Biochemist: The target is an antitoxin from Bifidobacterium, possibly a single domain of it, and the binder is a nanobody, numbered sequentially along its chain.

Target: MSGTIHADRRYRDETNLLRLVEHLEHAFADASQVDSADALESDRRLFNSVAMEMLQAQESARRLSDEFLSSAPALPWKELRGLRNIIVHQYDEIESHALYESATANVKSLLEQLRPYVATIEDE

Starting nanobody: QVQLQESGGGLVQAGGSLRLSCAASGILVRPAYAAWYRQTPGKQRERIAIIFKFGSTYYVDSVKGRFTISRDDAKNTMYLQMNSLIPEDTAVYYCNLLGDVGSEEQKFWGRGTQVTVSS

Here is the predicted structure of the unmutated complex.
């Protein structure tokens, strides 16, 4: 068995995409343990977990190449940009309402749109 | 060092079932995901099933409803249950996972197992 198939940009984009999905799934699972932004804010452990997973998802999304983003026009650029905006524009504290909505409704929508890229029939 | 070993492949008649196993040996810190790929001669390898750390699963449409990915964390083993097999499922099947060894994130691949579905 040859293990020397050279991985390059496609390999890195695949890895970052799957990491993005993993962090989004985790953020959604944790945020969904409560039913409101106020409840999330009141649970410091869950709040910090959701915030950290969303930050790690942002980092994974940021590492996706421009080539990948251009080749995937079904990806929801608005939601991807909104993910960054939550983290970048909240300089010294994270607003609980925005975090909760992002980690629940926005993540759910994003995961549905990412689905075709997570399980793929053929690589180009 | 982590090593993956696939087993359970072989020859089966159309309509039949097989269960593939992928056992991991070595030190592996909770993989972010584990996946099955398959490849037919002359085609690129495709990712057909994936299971994430927290249990969500994704499948390509051609196997959805027929194949089920699962894992047993206590045995450090991933499975692919393949039901209602058709000749188009004939391929070499590879397991793959992404995990941390020490402080480094690494992808690991198995050697592959042949599945042949006769009509």
């Amino acid at each position: 068995m040859s293990g020397t198939i050279h991985a390059d940009r496609r390999y890195r984009d695949e890895t970052n995409l799957l990491r993005l999905v993993e962090h989004l799934e985790h953020a959604f699972a944790d945020a969904s343990q409560v039913d409101s932004a106020d409840a999330l804010e009141s649970d410091r452990r869950l709040f910090n977990s959701v915030a950290m997973e969303m930050l790690q998802a942002q980092e994974s999304a940021r590492r996706l190449s421009d080539e990948f983003l251009s080749s995937a026009p079904a990806l929801p650029w608005k939601e991807l940009r909104g993910l960054r905006n939550i983290i970048v524009h909240q300089y010294d504290e994270i607003e609980s309402h925005a975090l909760y909505e992002s980690a629940t409704a926005n993540v759910k929508s994003l995961l549905e749109q990412l689905r075709p890229y997570v399980a793929t029939i053929e690589d180009e | 060092q982590v090593q993956l070993q696939e087993s359970g492949g072989g020859l089966v008649q159309a309509g039949g079932s097989l269960r593939l196993s992928c056992a991991a040996s070595g030190i592996l810190v909770r993989p972010a995901y584990a996946a099955w790929y398959r490849q037919t001669p002359g085609k690129q390898r495709e990712r057909i099933a994936i299971i994430f750390k927290f249990g969500s699963t994704y499948y390509v449409d051609s196997v959805k409803g027929r194949f089920t990915i699962s894992r047993d964390d206590a045995k450090n083993t991933m499975y692919l249950q393949m039901n209602s097999l058709i000749p188009e499922d004939t391929a070499v099947y590879y397991c793959n996972l992404l995990g941390d060894v020490g402080s480094e994130e690494q992808k690991f691949w198995g050697r592959g197992t042949q599945v042949t579905v006769s009509s």

Where do they meet?

Structural biologist: Mainly on the target's helices, where nonpolar Leu18, Val21 and Val118 lie among acidic Glu14, Glu22 and Glu25. The nanobody covers them with CDR2 and nearby framework, helped by CDR1 and CDR3. All structures and binding effects here are computed estimates that experiments would have to confirm.

Biochemist: The first design combines the binder mutations p.Lys53Arg in CDR2 and p.Glu105Ala in CDR3. The old residues form salt bridges with target Glu22 and Arg19, respectively. What happens?

Structural biologist: It ranks better and becomes the baseline. The pose shifts, Arg53 keeps its bridge, and Ala105 only grazes target Tyr11 and Thr15. The Arg19 bridge seems dispensable, but neither mutation can be credited alone.

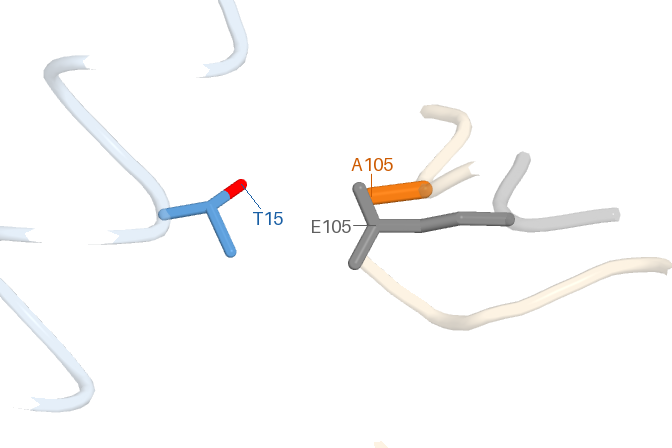
Mutation p.Glu105Ala near target Thr15, with the old side chain gray, the new one orange and target residues blue. Dashes in these pictures mark polar contacts in a single prediction; only those that persist from model to model count as bonds in the text.

Biochemist: What about p.Phe52Tyr with p.Ala105Gly? In CDR2, Phe52 rests against target Leu18, Val21, Glu22 and Val118, while Ala105 makes little contact.

Structural biologist: Predicted binding is greatly reduced, and no reliable pose emerges. A hydroxyl may suit that largely nonpolar patch poorly, or glycine may loosen CDR3.

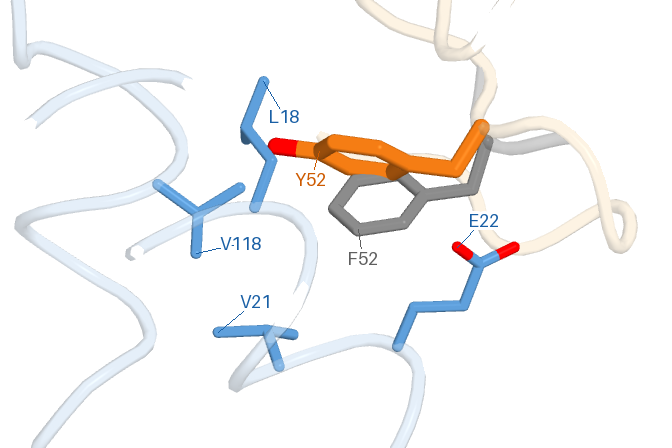
Mutation p.Phe52Tyr, overlaid on the earlier pose, with target Leu18, Val21, Glu22 and Val118.

Biochemist: And p.Phe54Arg? That CDR2 ring lies against target Glu22 and His26.

Structural biologist: Predicted affinity rises, making this the baseline. Arg54 still leans on His26, and binder Tyr37 gains a hydrogen bond to target Glu122. A positive charge probably suits the acidic surroundings.

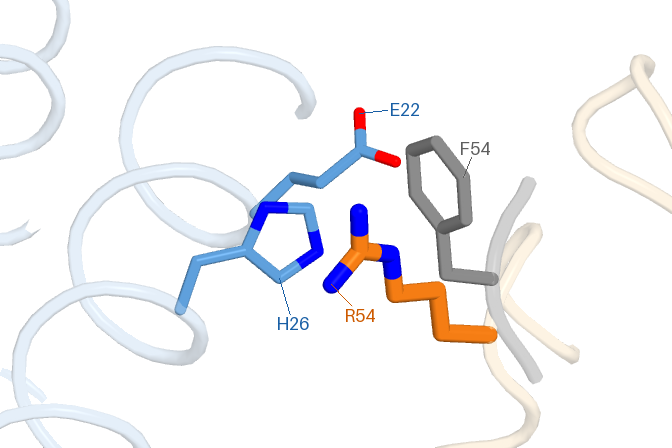
Mutation p.Phe54Arg beside target Glu22 and His26.

Biochemist: In this baseline, Arg53 only brushes target Glu22. How does p.Arg53Gln fare?

Structural biologist: It ranks far worse, with no dependable placement on the target. The charge may matter more than that faint contact suggests.

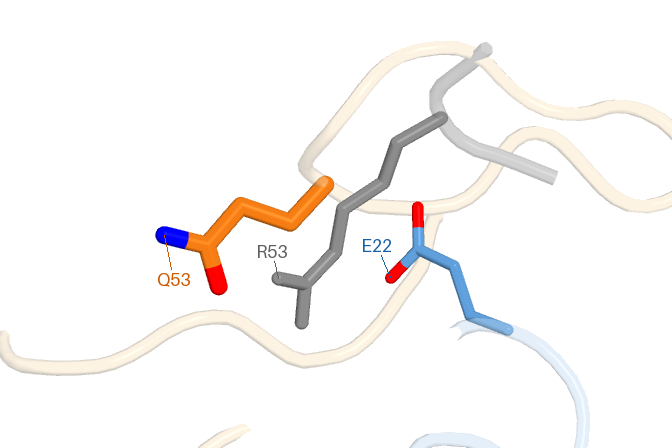
Mutation p.Arg53Gln near target Glu22.

Biochemist: Tyr58 in CDR2 covers target Val21, Glu25, Arg115 and Val118, and hydrogen-bonds to Glu25. What does p.Tyr58Thr do?

Structural biologist: Predicted affinity falls sharply. Threonine scarcely reaches Arg115, and binder Phe52 loses its hold on Glu22 and Val118. The side chain is probably too short to span both helices.

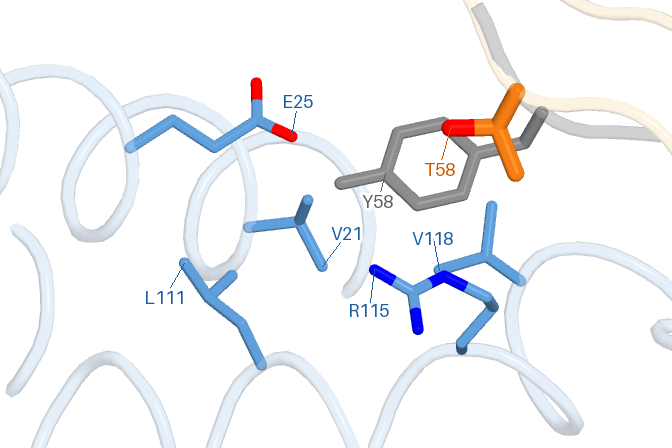
Mutation p.Tyr58Thr among target Val21, Glu25, Arg115 and Val118.

Biochemist: And replacing that same ring and hydroxyl through p.Tyr58Val?

Structural biologist: That design is less likely to bind than the baseline, by the model. Valine keeps only the Val118 contact. Binder Arg54 gains a salt bridge to target Glu53, apparently not enough to compensate.

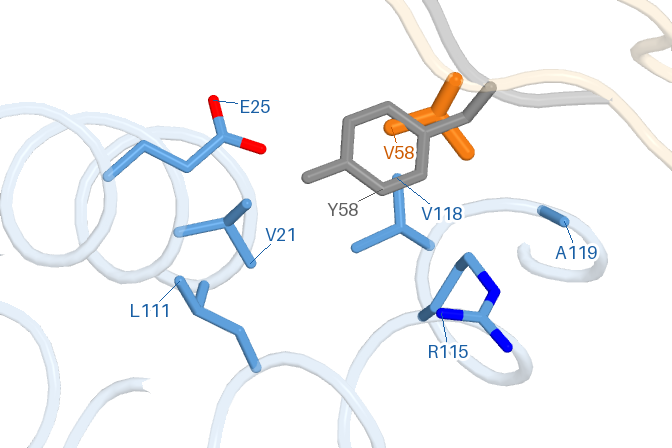
Mutation p.Tyr58Val among target Val21, Glu25, Arg115 and Val118.

Biochemist: Arg30 in CDR1 has no consistent contact with the target. What comes of p.Arg30Asn?

Structural biologist: Predicted affinity is much lower. Asn30 has no lasting contact either, yet the pose moves, and binder Tyr33 and Tyr37 lose their hydrogen bonds to target Glu22 and Glu122. Contacts at position 30 don't explain this; loop shape or overall charge might.

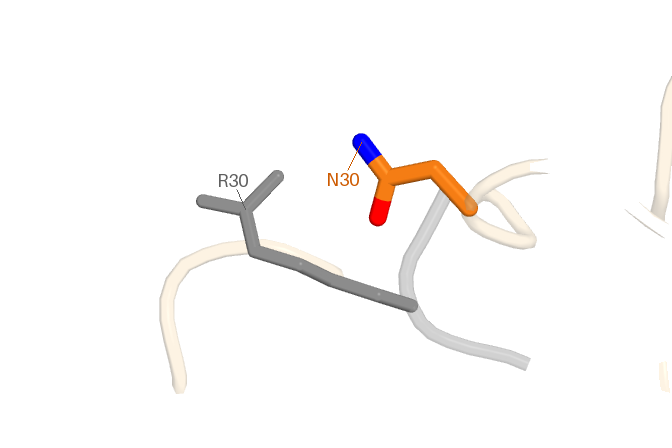
Mutation p.Arg30Asn, with no target residue close enough to draw.

Biochemist: Take p.Arg54His with p.Lys107Thr. Arg54 touches target His26, while Lys107 in CDR3 lies on Tyr11 and forms salt bridges with Glu14 and Glu122.

Structural biologist: The pair ranks far worse and yields no trustworthy pose. Both mutations remove positive charge facing an acidic surface, a plausible cause, though their shares are unknown.

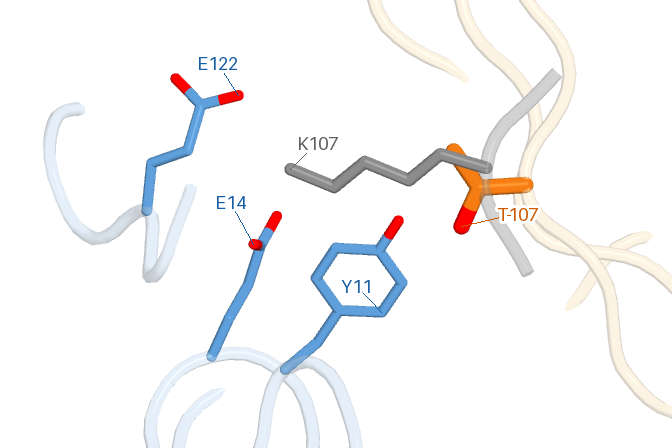
Mutation p.Lys107Thr, overlaid on the earlier pose, with target Tyr11, Glu14 and Glu122.

Biochemist: How about p.Tyr33Gly with p.Ala105Ser? Tyr33 in CDR1 sits on target Leu18 and Glu22, hydrogen-bonding to the latter. Ala105 skims Arg10, Tyr11 and Thr15.

Structural biologist: Predicted binding is reduced. In a shifted pose, Gly33 hardly meets Leu18, while Ser105 contacts Tyr11 and Arg12 and makes a backbone hydrogen bond to Asp8. Binder Arg30 also nears the like-charged target Arg19. Losing the ring may outweigh the new contacts, but that effect isn't isolated.

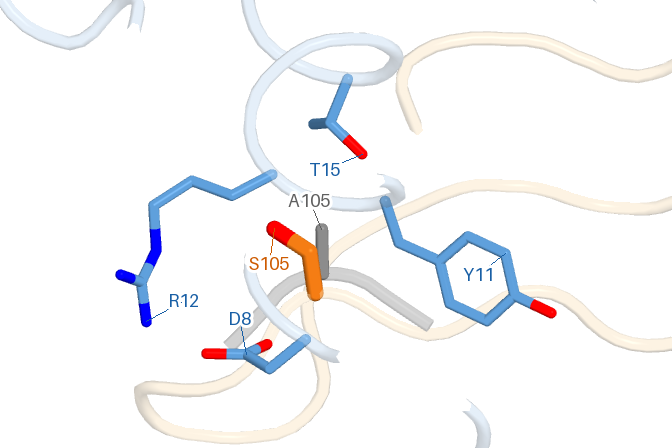
Mutation p.Ala105Ser with target Asp8, Tyr11, Arg12 and Thr15.

Biochemist: Ser103 in CDR3 just grazes target Thr4. What about p.Ser103Gly?

Structural biologist: Predicted binding is essentially unchanged, so the baseline stays. Glycine makes no stable contact, suggesting the serine contributes little.

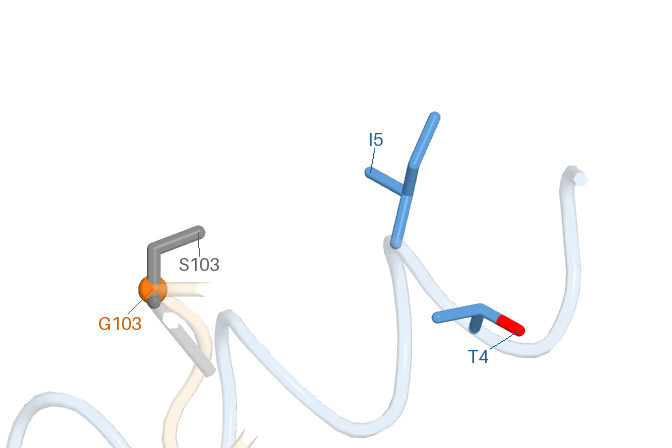
Mutation p.Ser103Gly near target Thr4 and Ile5.

Biochemist: Phe52 still lies against target Leu18, Val21, Glu22 and Val118. What does p.Phe52Leu give?

Structural biologist: Predicted affinity is higher, and this becomes the baseline. Leucine keeps only Val21 and Glu22, but binder Arg53 gains a backbone hydrogen bond to Glu22, and binder Leu98 reaches target Tyr11. A smaller nonpolar side chain may let CDR2 settle better.

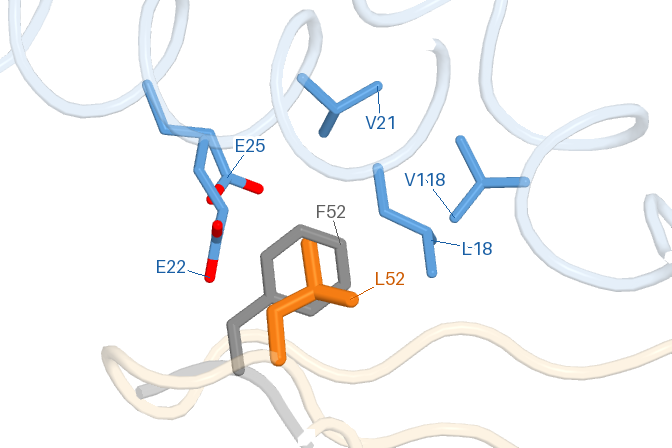
Mutation p.Phe52Leu with target Leu18, Val21, Glu22 and Val118.

Biochemist: Nearby in CDR2, Ile50 rests on target Leu18. And p.Ile50Phe?

Structural biologist: It is far less likely to bind, by the model. Phenylalanine still meets Leu18, but binder Leu52 loses Val21, so the ring probably crowds the interface.

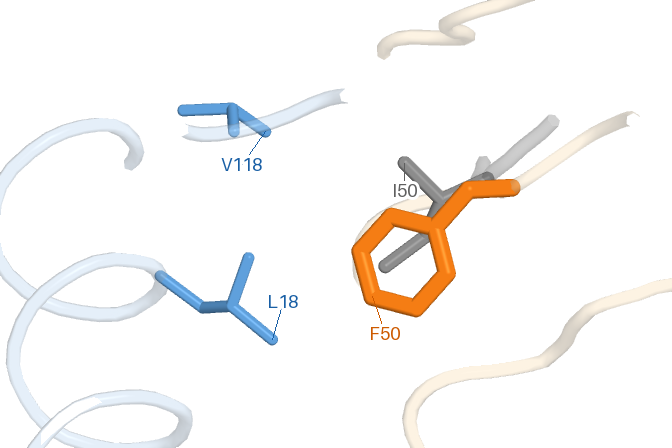
Mutation p.Ile50Phe beside target Leu18 and Val118.

Biochemist: Tyr58 now covers target Val21, Arg115, Val118 and Ala119, still hydrogen-bonding to Glu25. How does p.Tyr58Leu compare?

Structural biologist: Predicted affinity drops steeply. Leucine retains just Val118, and binder Leu52 slips off Val21. Like threonine and valine, it lacks tyrosine's breadth and its bond to Glu25, which likely explains the shared decline.

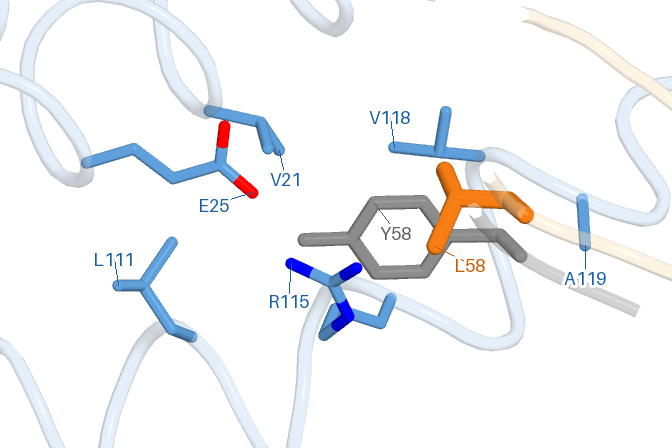
Mutation p.Tyr58Leu among target Val21, Glu25, Arg115, Val118 and Ala119.

Biochemist: Suppose p.Ile50Phe comes with p.Glu104Trp. Ile50 contacts target Leu18, and Glu104 in CDR3 lightly touches Arg9.

Structural biologist: This design ranks far worse, with no credible pose. Phe50 already does badly alone, so tryptophan offers no rescue, though its own effect is unclear.

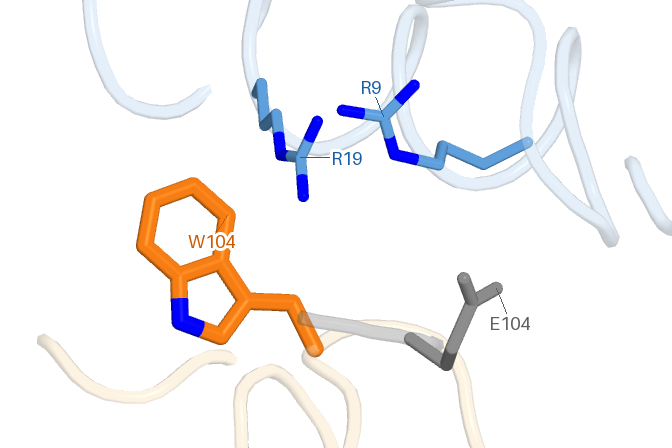
Mutation p.Glu104Trp, overlaid on the earlier pose, with target Arg9 and Arg19.

Biochemist: Gln106 in CDR3 makes glancing contact with target Tyr11. What follows from p.Gln106Leu?

Structural biologist: It ranks about the same and is not kept. The pose shifts and leucine settles on target Ile5 and Ala7, while binder Tyr37 trades Glu122 for Asp123. Gains and losses may cancel.

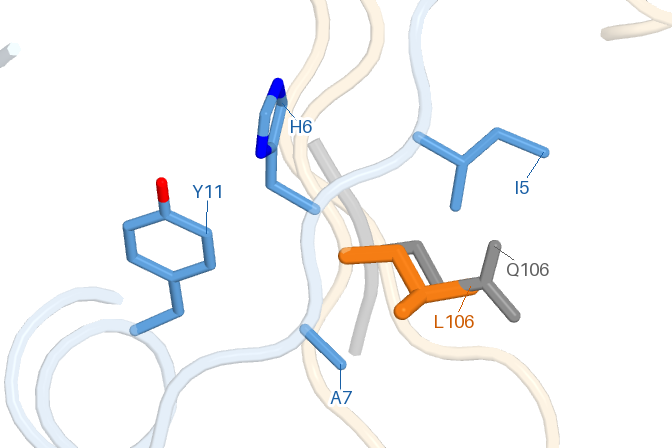
Mutation p.Gln106Leu with target Ile5, His6, Ala7 and Tyr11.

Biochemist: Which design is best overall?

Structural biologist: The one carrying p.Phe52Leu, p.Lys53Arg, p.Phe54Arg and p.Glu105Ala. It ranks far better than the start, and its interface is confidently predicted.

Its sequence: QVQLQESGGGLVQAGGSLRLSCAASGILVRPAYAAWYRQTPGKQRERIAIILRRGSTYYVDSVKGRFTISRDDAKNTMYLQMNSLIPEDTAVYYCNLLGDVGSEAQKFWGRGTQVTVSS

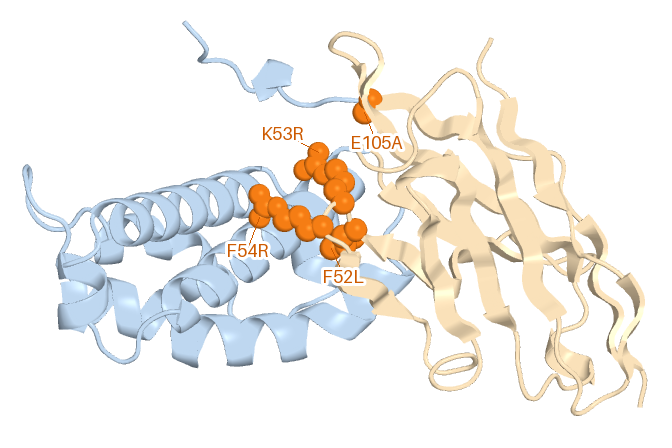
The whole final complex, target pale blue and binder pale orange, with side chains that differ from the start as orange spheres.

Biochemist: So what does this target want from a binder?

Structural biologist: The predictions favor a snug nonpolar center ringed by positive charges and hydrogen-bonding groups. Binder Ile50 and Leu52 cover target Leu18 and Val21 with medium-sized aliphatic side chains. Binder Tyr58 spans the helices and bonds to Glu25, while Tyr33 lies on Leu18 and bonds to Glu22.

Around them, binder Arg53 pairs with target Glu22, Arg54 with Glu53, and Arg47 and Lys107 with Glu14. Arg47 also holds the target backbone around Val118, though it is never varied. Binder positions 103 and 106 tolerate the mutations tried.

The predictions argue against a bulky ring at binder position 50, a smaller side chain at 58, and giving up the positive charge of Arg53 or even Arg30, which has no lasting contact with the target.